User: What is the target, and where does the binder sit on it? These are the sequences.

Target: MNDIGALAMIFDEQGRTLLVHQTYDDCKWAFPGGRVELGEAPWEAAVRETKEETGLEVEIVRLISVYYFSDRETLGFHFLCRVIGGQMRVDGNEISEAAFFEPTQLPTPMTVPARQRLADALANCAQPTLRVYDRVEIIR

Starting minibinder, 65 residues: MKKEKELELEKLTKKGVELFKKFFEELQESIDDGEYDVEDSIELANKLVEIHKEFKKKRKEIKKK

In silico complex, binder last:
């Protein structure tokens, strides 16, 4: 049913990016986010999931990229976001840890698309980037 | 048969990807020297969600045959 996901990409003043450590599957590091719910827009999901997972209140700045995963028939929306409130607090259920990382010193495991999302945001193209993946590889 | 359904579903996926690419290209051509802002992001996201839902519906119809 929920075959659309949305992520929030957040940078601090030192240019580090916020990642969350998942407690399920391969225990990957990922951007905050999750599935878009019924009646919810992708940017609403990115904001809601970020608050749920990290306690941070954010607003979208712009769409950075959209990835289509043909092997799973899923669509992902990735928004550059700005913190406007809240206090960082990990939800403890699906997320065990949240931290800011230097783009050159990313944690593992992460998926190849997750690392590409950061690269797309850093490229800061004038327009969003579309990418298609037919499989998801994990960097350990 | 199953093989024909798989080929039809694959063709539909390719069509969806090409349409996504076309919307991105059209947006790129419409932006002169401005920045891609929140309103552009919302408009593009809405269009892509609609396209995805339409192709999902068509895939469901093929699977039911």

Reply: The target is a diadenosine hexaphosphate hydrolase (ATP-forming) from Chloroflexota. Its site is a largely hydrophobic stretch of strands, including L63, V66, Y68, F77 and L130, bordered by P42, W43, P128 and the acidic D3 and E73. The binder lays two helices across it. All structures and outcomes here come from a model that predicts and rates the interface; none is measured. Each round is compared with the template, the best design so far.

User: Round 1 makes the replacements K56N, R59Y and K63I in helix 2. K56 forms a salt bridge with target D3, R59 forms one with target E73, and K63 grazes E73. How does predicted binding shift, if at all?

Reply: Sharply downward, and the model cannot place the binder with confidence. Losing both salt bridges is a plausible cause.

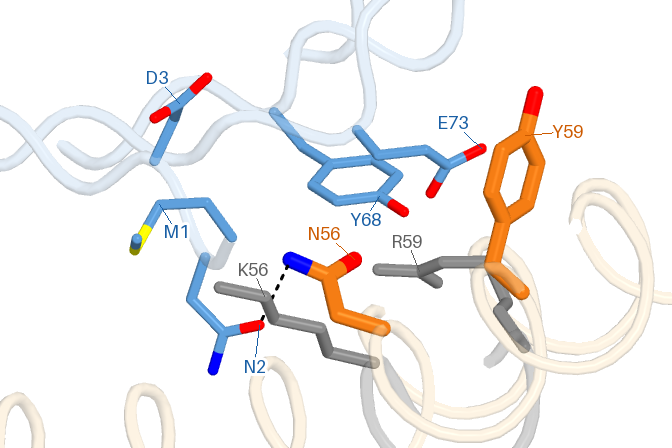
K56N and R59Y near target D3, Y68 and E73, with old side chains gray, new ones orange and target residues blue. Dashes in these pictures mark polar contacts in a single prediction; the text follows the consensus of the predictions, so the two can differ.

User: Round 2 tries Y36Q and L48Y. Y36, in the binder's loop, rests on target R62 and P128; L48, in helix 2, on target V66 and F77. Is predicted binding gained or reduced?

Reply: Greatly reduced, with no reliable pose. Glutamine may lose the ring's packing, or tyrosine may crowd a nonpolar patch.

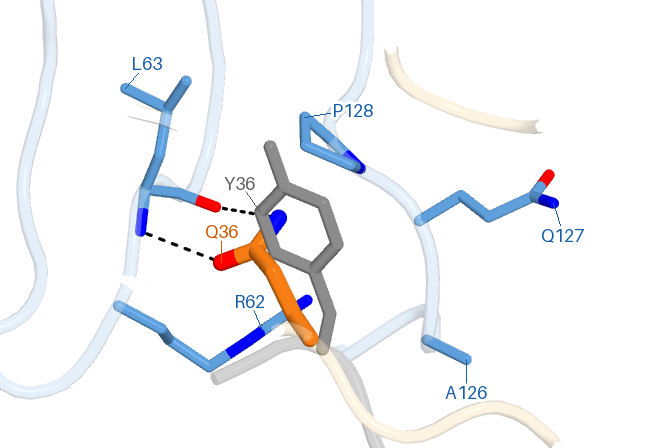
Y36Q beside target R62, Q127 and P128.

User: Round 3 brings F20L, I42K and K53N. F20, in helix 1, touches target Y68, L75 and L130. In helix 2, I42 touches target W43, and K53 has no steady partner. Should this variant bind better or worse than the template?

Reply: Better, by prediction, so it becomes the template. L20 keeps only target Y68, K42 reaches target I60 as well as W43, and N53 brushes target I4. Lysine's long chain may suit the site's edge, packing while its charge stays in water, but no replacement can be credited alone.

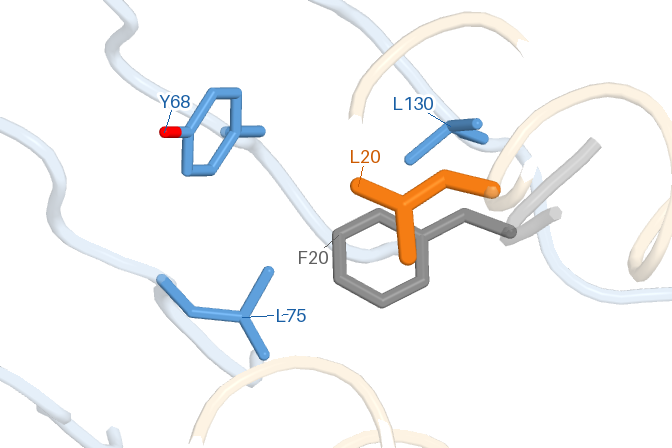
F20L among target Y68, L75 and L130.

User: Round 4 combines K21S, L48Y and K56N. K21, in helix 1, lies against target L130, and L48 against target V66 and F77; K56 only skims target M1 and D3 in this template. Is the variant predicted to bind less well?

Reply: Yes, less well. S21 hardly reaches L130, Y48 keeps the same partners, and N56 hydrogen-bonds to D3. Binder T13 gains target Y68 while L20 loses it, and binder F24 trades target V66 and T129 for Q127. The bulkier tyrosine may be displacing helix 1.

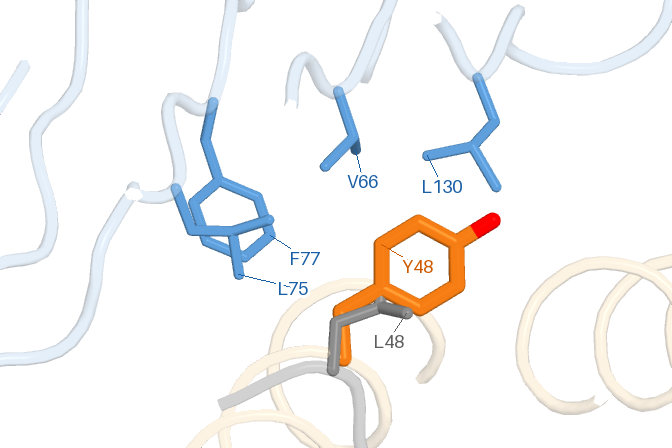
L48Y against target V66, L75 and F77.

User: Round 5 pairs G16Y with A45T. G16, in helix 1, has no steady contact; A45, in helix 2, sits on target W43 and F77. Does the modelled complex tighten or loosen?

Reply: It tightens, and both replacements enter the template. Y16 packs against target Y68, and T45 adds target P42 to alanine's contacts. Either could help: tyrosine supplies a ring where there was no side chain, and threonine seems to fill a small gap.

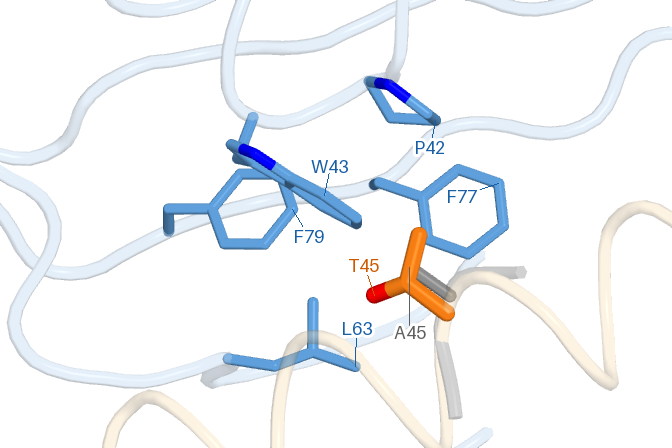
A45T among target P42, W43 and F77.

User: Round 6 has T13K and V38L. T13, in helix 1, lacks a steady partner. V38, starting helix 2, touches target I60 and shares a backbone hydrogen bond with target V61. Does predicted binding shift?

Reply: Not appreciably, so the template stays. K13 forms a salt bridge with target E73 and a hydrogen bond to the backbone of target S70. L38 keeps I60 but loses the backbone bond, so gain and loss may cancel.

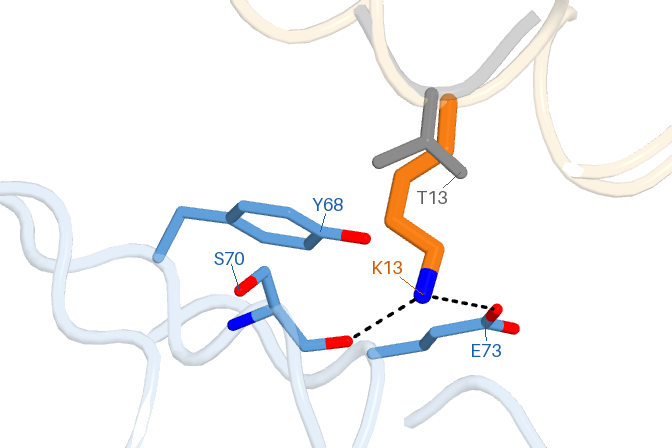
T13K near target Y68, S70 and E73.

User: Round 7 tries F24R and V49A. F24, in helix 1, covers target V66, P128, T129 and L130; V49, in helix 2, meets target I4, P42 and F77. Is binding gained or reduced in the model?

Reply: Reduced. R24 lies against target Q127 and L130, and A49 scarcely reaches I4 and F77. Binder V17 and L20 lose target Y68, and new polar contacts from binder R59 and K63 do not compensate. Both replacements probably weaken hydrophobic packing.

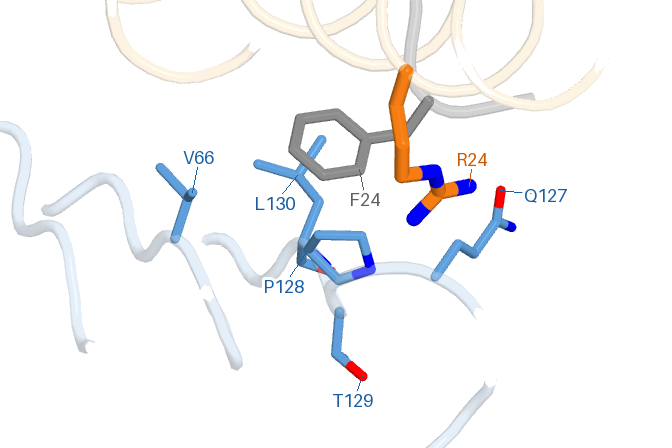
F24R beside target V66, Q127, P128 and L130.

User: Round 8 makes E35P, V49A and F55Y. Loop residue E35 has no steady contact, V49 meets target I4, P42 and F77, and F55, in helix 2, grazes target Y68. Is binding expected to be better or worse?

Reply: Far worse, with no dependable placement. Alanine may leave a hollow, though proline could also distort the loop.

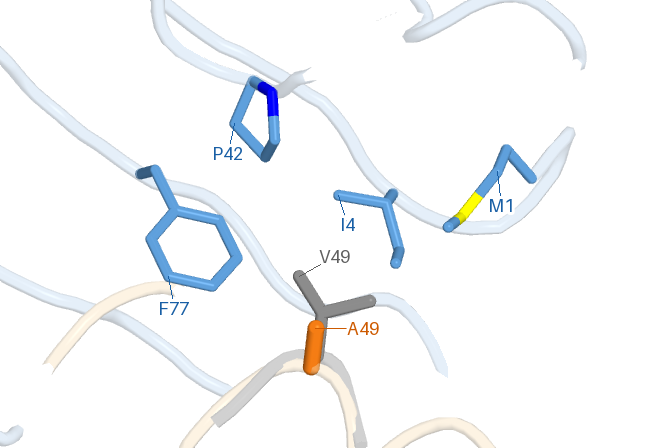
V49A, laid onto the template's pose, near target I4, P42 and F77.

User: Round 9 brings Y16H, Q28E and F55W. Y16 rests on target Y68, which F55 only brushes, and Q28, in helix 1, rests on target Q127. Is this variant predicted to bind less well?

Reply: No, about as well, and the template is kept. H16 and E28 retain their predecessors' partners, while W55 leans on target E73. These peripheral positions appear to accept side chains of broadly similar shape.

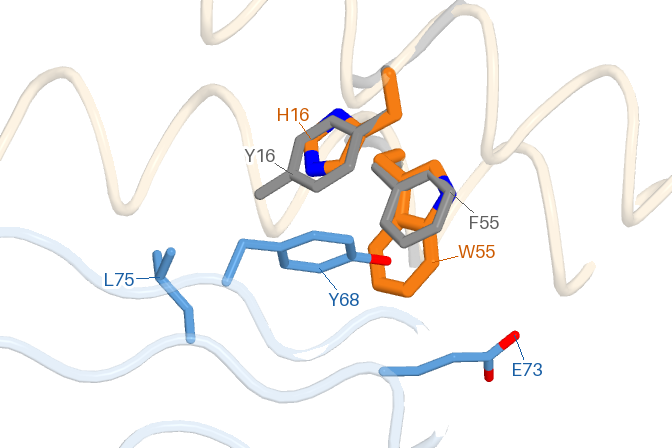
Y16H and F55W around target Y68, E73 and L75.

User: Round 10 pairs V17I with V49A. V17, in helix 1, touches target Y68 and V132; V49 touches target I4, P42 and F77. Does the computed complex tighten or loosen?

Reply: It loosens greatly, leaving no trustworthy pose. Every variant with V49A has fallen behind, suggesting that valine's bulk matters, although isoleucine could add crowding here.

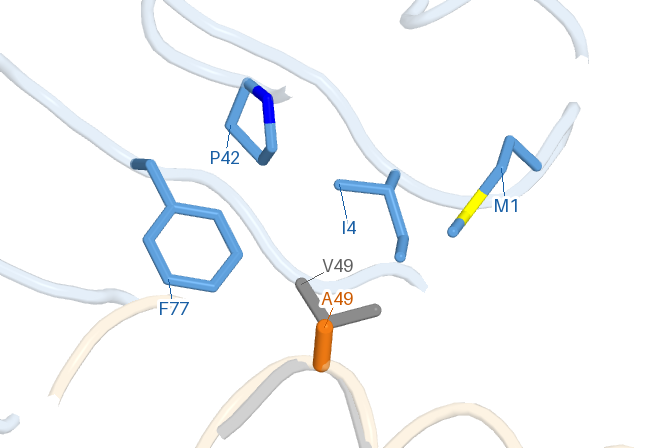
V49A, superposed on the template's pose, facing target I4, P42 and F77.

User: Round 11 tries F24L, S41N and K56E. F24 covers target V66 and P128 through L130. S41, in helix 2, touches target R62 and L63, hydrogen-bonding to the latter's backbone. K56 now forms salt bridges with target D3 and E73. Which way does predicted binding shift?

Reply: Steeply downward. L24 touches only target Q127 and P128, N41 keeps the hydrogen bond but loses packing against L63, and E56 puts a negative charge near E73. Binder V17 and L20 also lose target Y68. Repulsion and thinner packing are both likely contributors.

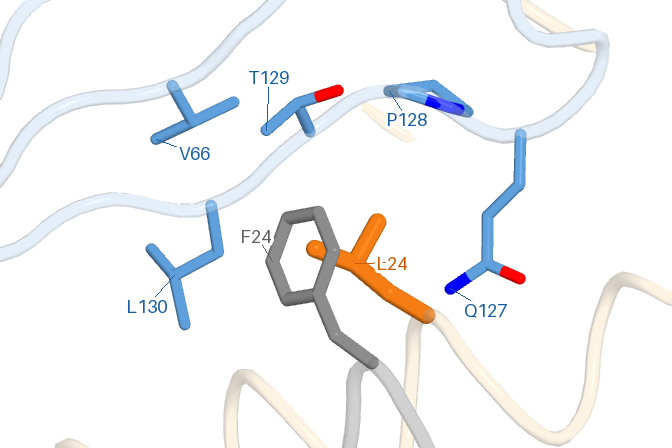
F24L among target V66, Q127, P128 and L130.

User: Round 12 combines K21Y, K42W and V49N. K21 now just skims target L130, K42 lies on target W43, and V49 meets target I4, P42 and F77. Is predicted binding gained or reduced?

Reply: Heavily reduced, and no convincing pose emerges. Burying asparagine's polar amide among nonpolar residues is probably costly, though the two new aromatic residues may share the blame.

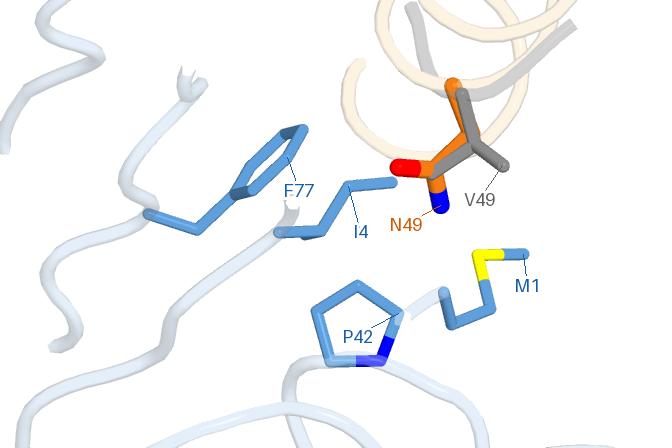
V49N, placed on the template's pose, near target I4, P42 and F77.

User: Round 13 makes K42R, F55M and R59H. K42 contacts target W43, F55 grazes target Y68, and R59 pairs with target E73. Would the model have it bind better or worse?

Reply: Much worse, without a settled pose. Histidine is shorter than arginine and mostly uncharged, so the salt bridge may be lost, but its effect is not isolated.

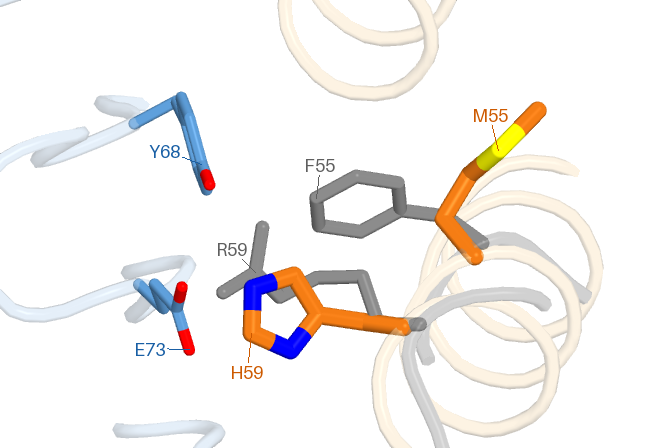
R59H and F55M, laid onto the template's pose, beside target Y68 and E73.

User: Round 14 pairs T13L with K42R. T13 has no steady contact, and K42 rests on target W43. Is this variant expected to bind less well?

Reply: Yes, far less well. L13 gains target Y68, but R42 has no steady partner, and binder K56 stops packing against target D3. Both variants with K42R fare badly, hinting that arginine suits this spot poorly, though the contacts hardly explain so large a drop.

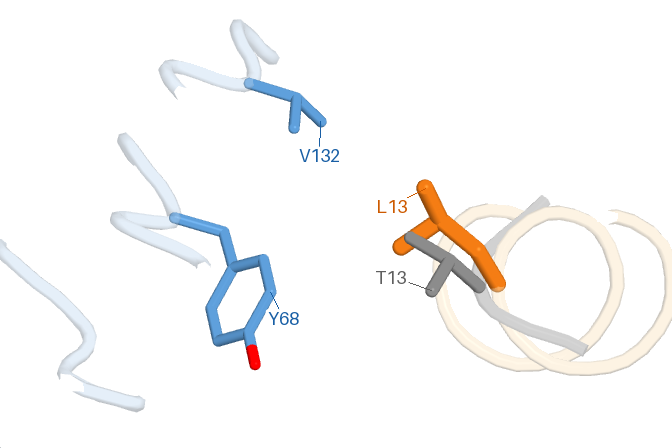
T13L near target Y68 and V132, with the old binder laid onto the new pose.

User: Round 15 brings D37T and K56Q. Loop residue D37 brushes target V61 and R62, and K56 pairs with target D3 and E73. Does the modelled complex tighten or loosen?

Reply: Neither; it is about the same, and the template stands. T37 grazes V61, while Q56 hydrogen-bonds to D3 and the backbone of E73. Those bonds may stand in for the salt bridges.

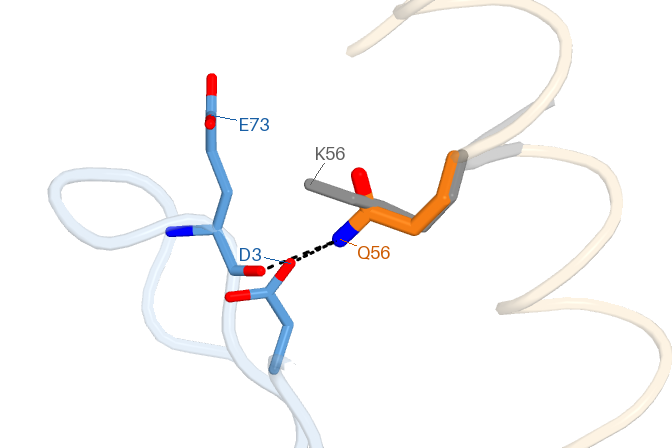
K56Q beside target D3 and E73.

User: Round 16 tries Q28H, Y36I and T45F. Q28 touches target Q127, Y36 touches target P128, and T45 nestles against target P42, W43 and F77. How does predicted binding shift, if at all?

Reply: Far downward, with no credible pose. Phenylalanine is probably too large for a space that accepts alanine and threonine, and losing the binder's Y36 ring may also hurt.

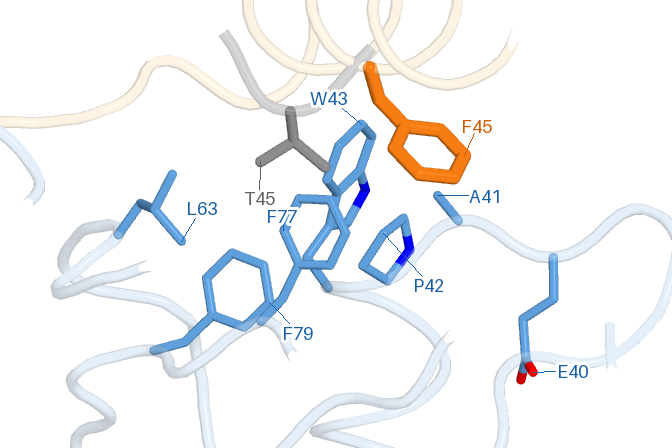
T45F among target P42, W43, L63, F77 and F79.

User: Which design comes out best?

Reply: The round 5 template, carrying G16Y, F20L, I42K, A45T and K53N. It is predicted to bind better than the start, with a confidently modelled interface.

Final sequence: MKKEKELELEKLTKKYVELLKKFFEELQESIDDGEYDVEDSKELTNKLVEIHNEFKKKRKEIKKK

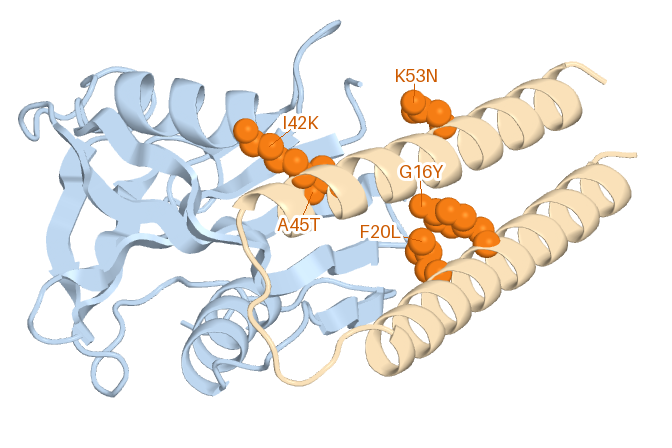
The whole final complex, with the target pale blue, the binder pale orange and side chains that differ from the start as orange spheres.

User: What does this target want from a binder?

Reply: The predictions favor a closely fitted hydrophobic center, although replacements always come in groups here, so each position's role is inferred. On the binder, that means aromatic F24 over target V66, P128 and L130, aliphatic L48 and V49 against target F77, and a small residue such as threonine at 45 beside target W43.

Around that center, they favor a ring at binder position 16, which joins V17 and L20 on target Y68, along with Y36 on target P128, K42 on target W43, and S41 bonded to the backbone of target L63. Facing target D3 and E73, they favor arginine at binder position 59 and lysine or glutamine at 56.

They weigh against replacing binder F24 or Y36, large rings at 45 or 48, a smaller or polar residue at 49, arginine or tryptophan at 42, and asparagine or a negative charge at 56.